Client: The target is a DUF4286 family protein from Bacteroidales: MSNFVTVMIIYNTTFHVSDEVERMFLDYIRLQYVPMATADGIMNNPILTRVMGSAHDGGMSYALQMQAESVKELQKWCLGTGKTLSARISTHFGNSVVGFTTMMDVIDIK

The starting minibinder is: MRRLVYFSAFVGGLNLWMVYDADTGELEVRSADDPDRAYRGARITGLTDTRLTFVIEVDDDDDDELRTFTLPLPPGYARAFRR

Co-folded model of the target and the binder:
């Protein structure tokens, strides 16, 4: 078994979250978003962070990173679960939460 | 060598799939819900270390109304958009 991650794609979504919905957003991410995002096993290892220095824009930025084994698996997820999750965030939070997603392939540095 | 930046966004009630060509400055924006059609008038209009601003035409009528959207950038990612 490898001693390091052998994939992969990191899928990072940076959310900017208005102050007035921050608690609801964090609860939503923990209770609804992440469980659904990882349920089929395509996306794994979720990490949620607060972006330091992102306050005072009327909100705060948070980054959620997850990992997929390949571009093909990620594309499958994006066309299904990912679309549903984006639609649900938009419905639930409207303009109070906006998001930017990037994808990065992991480079082995050992 | 083409420098393509693939990203997506949800903003202003839209769920977007986007490709930016850092060599030409061209931006392509599509709805994730209707990916066969690209939005017209798509271009980046602003870039800071923490924000990306772009425009698209969200109405398929002959109106020339552009809507401006601002997205948060991951730390250090603004360099991907610089030509």

Consultant: All structures and binding outcomes here are computed, and none has been measured experimentally.

Client: The first candidate is N15L. Binder N15, on strand 2, only grazes target K83 and S86. Is the swap expected to increase affinity?

Consultant: No, a decrease is expected, and the starting design remains the current lead. The model cannot place this candidate reliably, so the reason is unclear; leucine may suit those polar neighbours poorly.

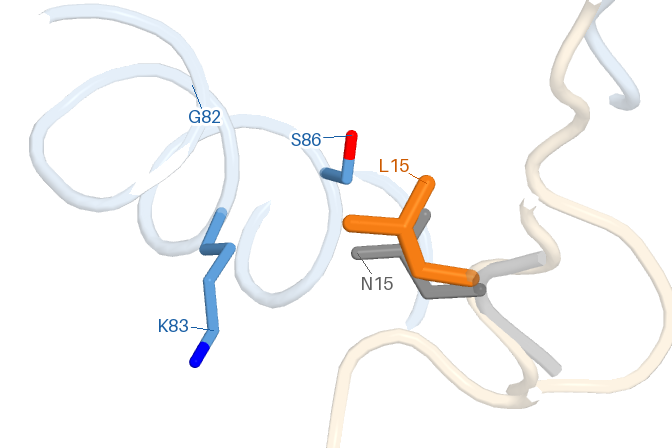
N15L laid onto the starting pose near target G82, K83 and S86, with the old side chain gray, the new one orange and target residues blue. Here and below, any dashes link polar atoms that lie close in one sampled model; the discussion ignores those that don't recur across predictions.

Client: Binder T50 sits in a loop with no lasting target contact. Is predicted binding gained or reduced with T50L?

Consultant: Gained, by a large margin, so this becomes the current lead. L50 rests against target S54, and binder P72 adds a contact with target F15. The longer, nonpolar side chain probably reaches a surface that threonine cannot.

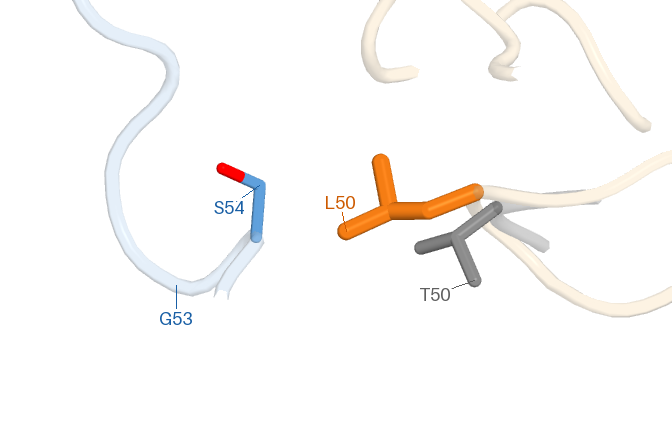
T50L beside target G53 and S54.

Client: Next come Y6P, E28T and F69Y together, all on strands. Binder Y6 brushes target T102, while E28 and F69 have no steady contact. Is the set deleterious to binding?

Consultant: No, it is predicted to be advantageous, and all three swaps join the current lead. None of the new residues touches the target consistently, so contacts don't explain the gain, and no single swap can take the credit.

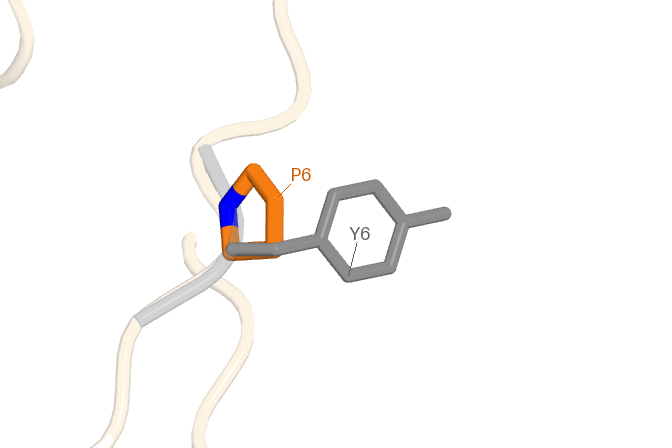
Y6P, with no target residue close enough to draw.

Client: Binder A38 lies in a loop off the interface. In the model, does A38V tighten or loosen the complex?

Consultant: Neither; the modelled complex is about as tight as before, and the current lead stays. Valine also makes no regular contact, which probably leaves its extra bulk irrelevant.

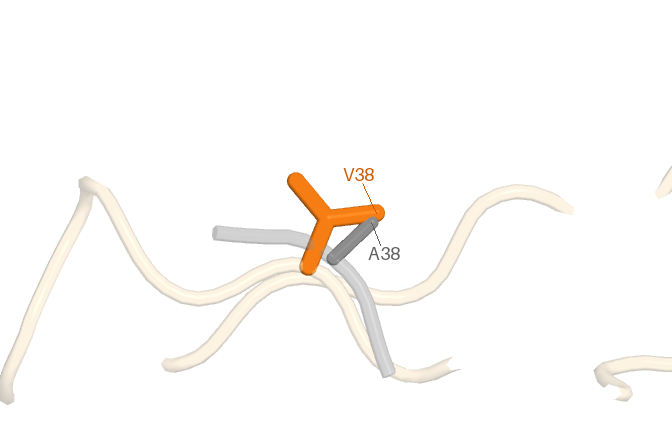
A38V, with no target residue within drawing range.

Client: Assess whether A38V, E65R and Y77R together damage binding. Binder A38 and E65 are off the interface, while Y77, on the helix, lies against target F100 and T102.

Consultant: They do; predicted binding suffers, and the set is dropped. V38 and R65 stay clear of the target. R77 still touches F100 and hydrogen-bonds to T102. Losing the aromatic ring is a plausible cause, though this candidate cannot separate it from E65R.

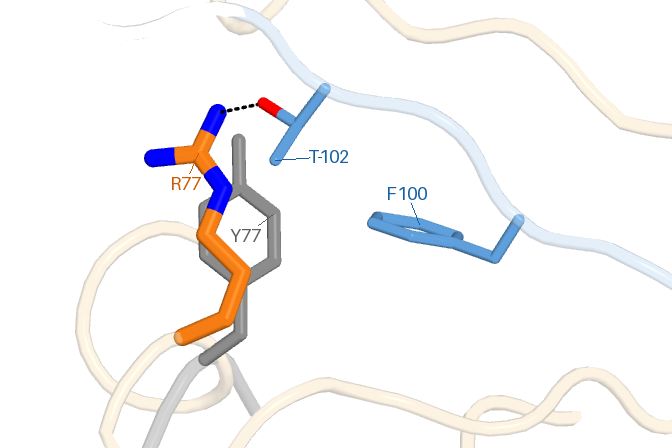
Y77R beside target F100 and T102.

Client: Is Y77R alone, replacing that same tyrosine against target F100 and T102, expected to increase affinity?

Consultant: No, a decrease is expected, so the current lead keeps Y77. Here arginine touches F100 but loses T102. A flat ring probably covers this patch better than a flexible, charged chain does.

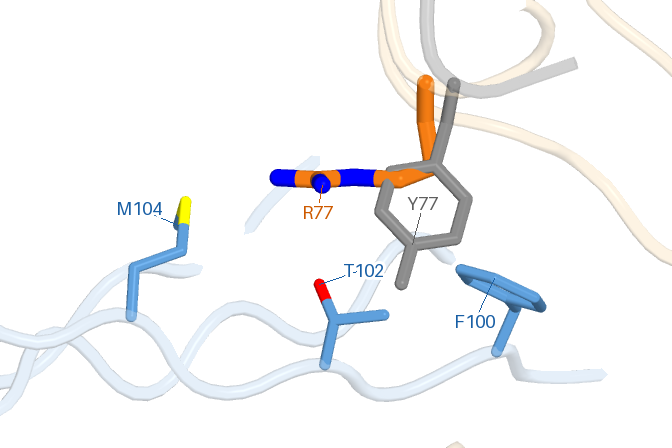
Y77R near target F100, T102 and M104.

Client: Binder S8, on strand 1, forms a backbone-to-backbone hydrogen bond with target T101. Is binding gained or reduced with S8L?

Consultant: Reduced, by prediction, so serine stays. L8 keeps that bond and adds packing with target T101 and M103. However, binder W17 loses target L79, and binder A32 loses its backbone hydrogen bond to target K83. The extra bulk may nudge the binder away from that target helix.

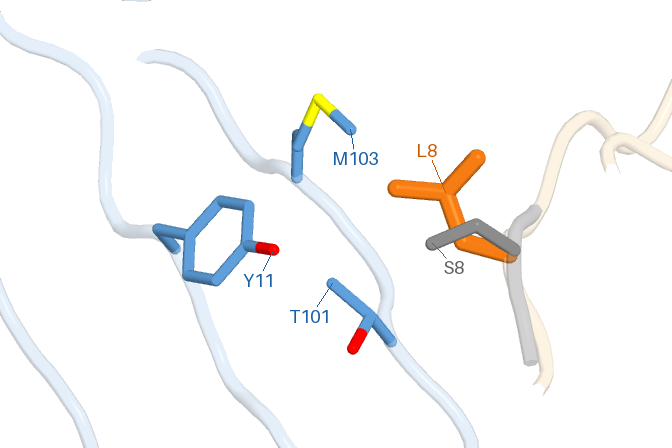
S8L among target Y11, T101 and M103.

Client: Binder D63 is a loop residue with no stable target contact. Is D63E deleterious?

Consultant: No, it is predicted to be neutral and isn't carried forward. Glutamate keeps the charge and likewise stays off the target, so there is probably little to change.

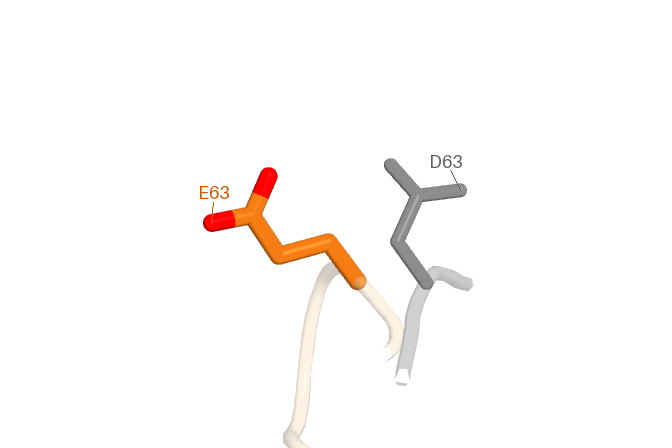
D63E, with no target residue near enough to show.

Client: Binder R67, on strand 6, doesn't engage the target. Does R67K tighten or loosen the modelled complex?

Consultant: Neither; it is essentially unchanged, as is the current lead. Lysine makes no steady contact either, and trading one positive side chain for another here seems to matter little.

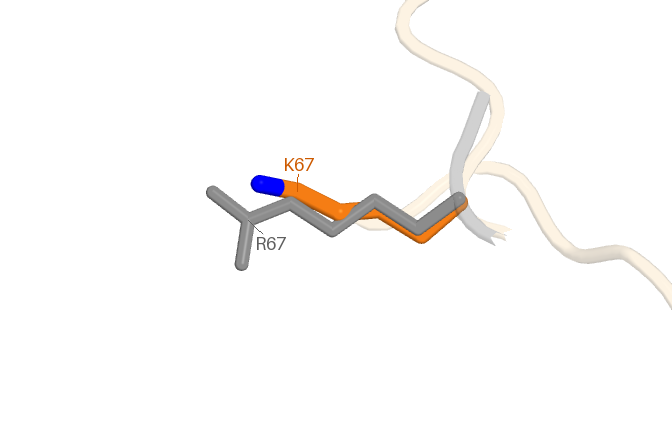
R67K, with no target residue close enough to appear.

Client: Assess whether S8T, L71M and P72V together damage binding. Binder S8 pairs with target T101, L71 touches target F100, and P72 nestles among target T14, F15, H16, V98 and F100.

Consultant: They do; predicted binding suffers badly, and the current lead stands. No dependable binding arrangement emerges. Proline's compact, rigid ring may be hard to replace at such a central spot, but any of the three swaps could contribute.

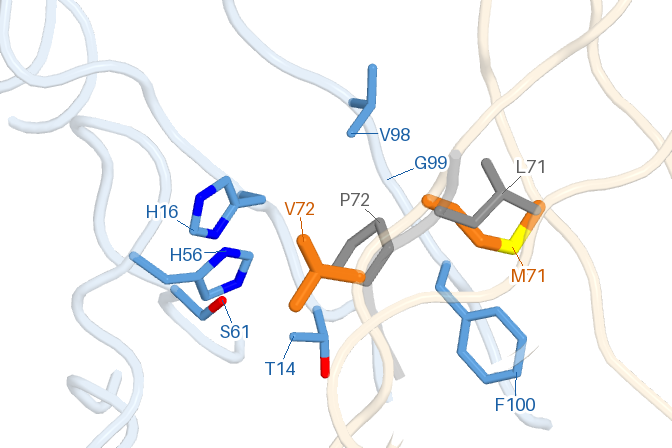
P72V and L71M near target T14, H16, V98 and F100.

Client: Binder L50 rests on target S54. Is reverting it with L50T expected to increase affinity?

Consultant: No, a decrease is expected, so leucine is retained. Threonine loses the S54 contact, supporting the idea that this loop position benefits from a longer nonpolar side chain.

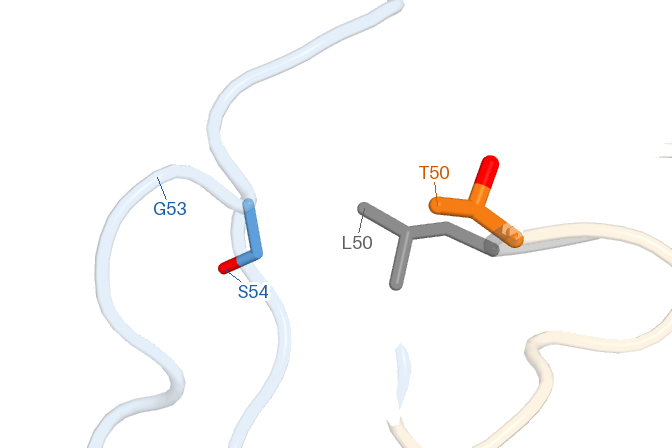
L50T next to target G53 and S54.

Client: Binder L71, L73 and P74 run from strand 6 into a loop, and all touch target F100. Is binding gained or reduced with L71I, L73N and P74Y?

Consultant: Sharply reduced in the prediction, so none is kept. The model finds no trustworthy placement. Adding a polar group and replacing proline with a bulky ring may disrupt the nonpolar cradle around F100, though the individual effects are unknown.

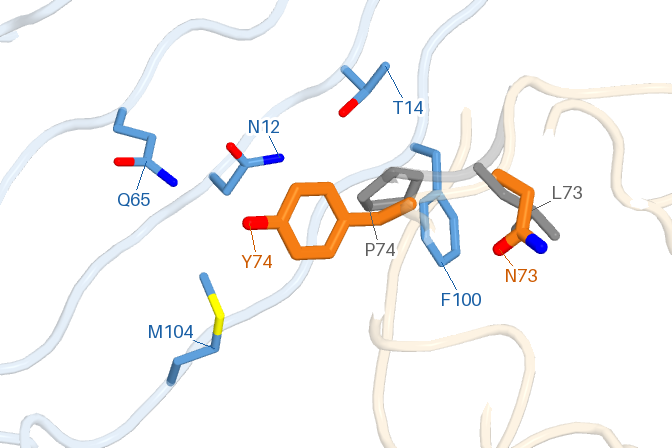
P74Y and L73N near target N12, T14, F100 and M104.

Client: Is combining L50A, L52F and F81Y deleterious? Binder L50 touches target S54, L52 on strand 5 just reaches target F100, and F81 on the helix packs against F100.

Consultant: Yes, it is predicted to be strongly deleterious, and the current lead holds. A50 and Y81 both lose their target contacts. F52 now presses on F100, binder A9 and M18 also reach it, and binder F7 picks up target T102. These additions may reflect a rearranged, poorer fit, but the blame can't be pinned on one swap.

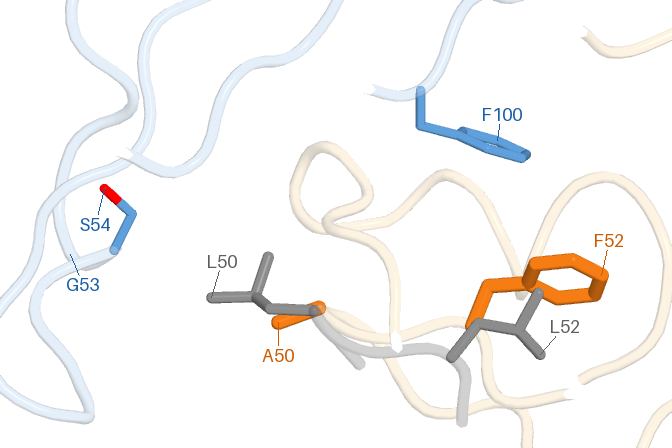
L50A and L52F with target G53, S54 and F100.

Client: Binder S8 makes that backbone bond to target T101. In the model, does S8H tighten or loosen the complex?

Consultant: It loosens the modelled complex greatly, so S8 remains. The T101 bond survives, but binder A32 again loses its hydrogen bond to target K83. With leucine and histidine both faring worse, limited room is a likely explanation.

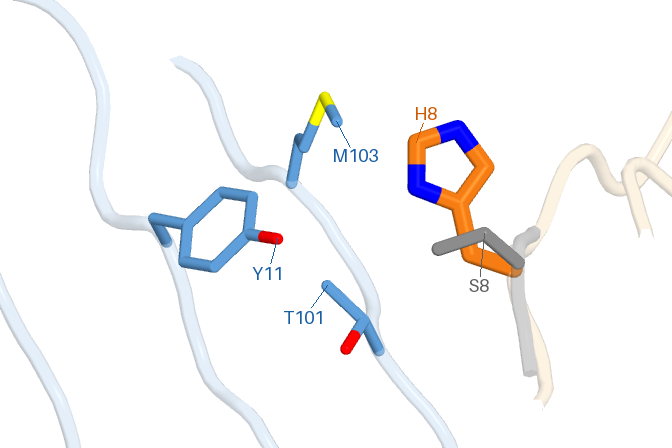
S8H among target Y11, T101 and M103.

Client: Assess whether S31D damages binding. Binder S31, on strand 3, has no consistent target contact.

Consultant: It doesn't; predicted binding is stable, and the current lead is unchanged. Aspartate finds no steady partner on the target, which may be why the added charge matters little.

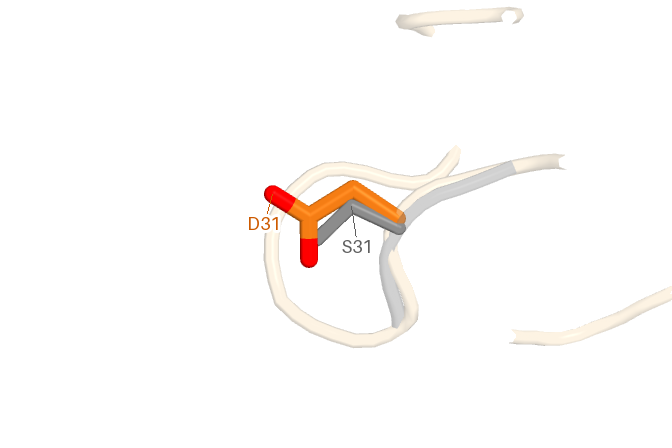
S31D, with no target residue close enough to draw.

Client: Are L52F, Y77K and F81M together expected to increase affinity? Binder L52 skims target F100, Y77 covers target F100 and T102, and F81 also meets F100.

Consultant: No, a large decrease is expected, and the swaps are discarded. The binder's position on the target becomes uncertain. Removing two aromatic rings from around F100 is a plausible cause, although L52F may contribute too.

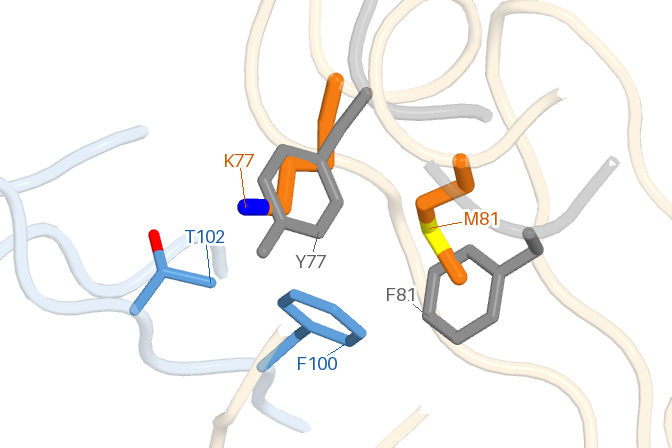
Y77K and F81M beside target F100 and T102.

Client: Which design is best overall?

Consultant: The one carrying Y6P, E28T, T50L and F69Y. Its interface is confidently modelled, and it is predicted to bind far better than the start: MRRLVPFSAFVGGLNLWMVYDADTGELTVRSADDPDRAYRGARITGLTDLRLTFVIEVDDDDDDELRTYTLPLPPGYARAFRR

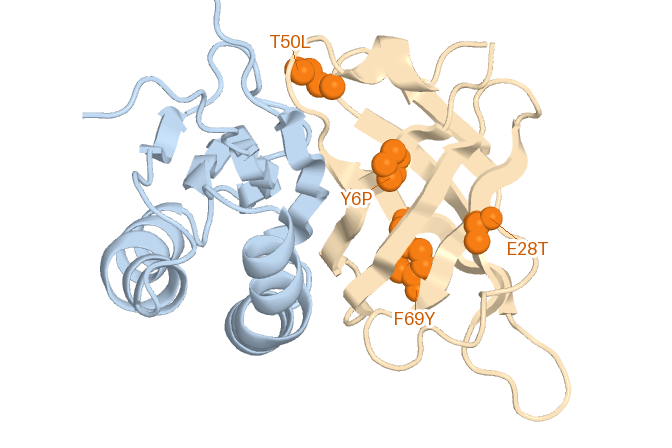
The final complex, with the target pale blue, the binder pale orange and side chains that differ from the start as orange spheres.

Client: What does this target want from a binder?

Consultant: The predictions favor a nonpolar cradle for target F100, built from binder F7, L71, P72, L73, P74, Y77 and F81. Tyrosine is preferred to arginine at 77; evidence for the others comes only from grouped swaps or contacts.

They also favor strand pairing, with binder S8 and F10 making backbone bonds to target T101 and G99, and F10's ring reaching target F15 and I89. At the edges, binder L50 supplies a long nonpolar side chain for target S54, binder R51 forms a salt bridge with target D57, and binder W17 and A32 meet target L79 and K83.

The predictions argue against bulk at binder position 8, leucine at 15, shortening L50, and reworking several residues around target F100 at once. Single swaps off the interface, at binder positions 31, 38, 63 and 67, make little predicted difference.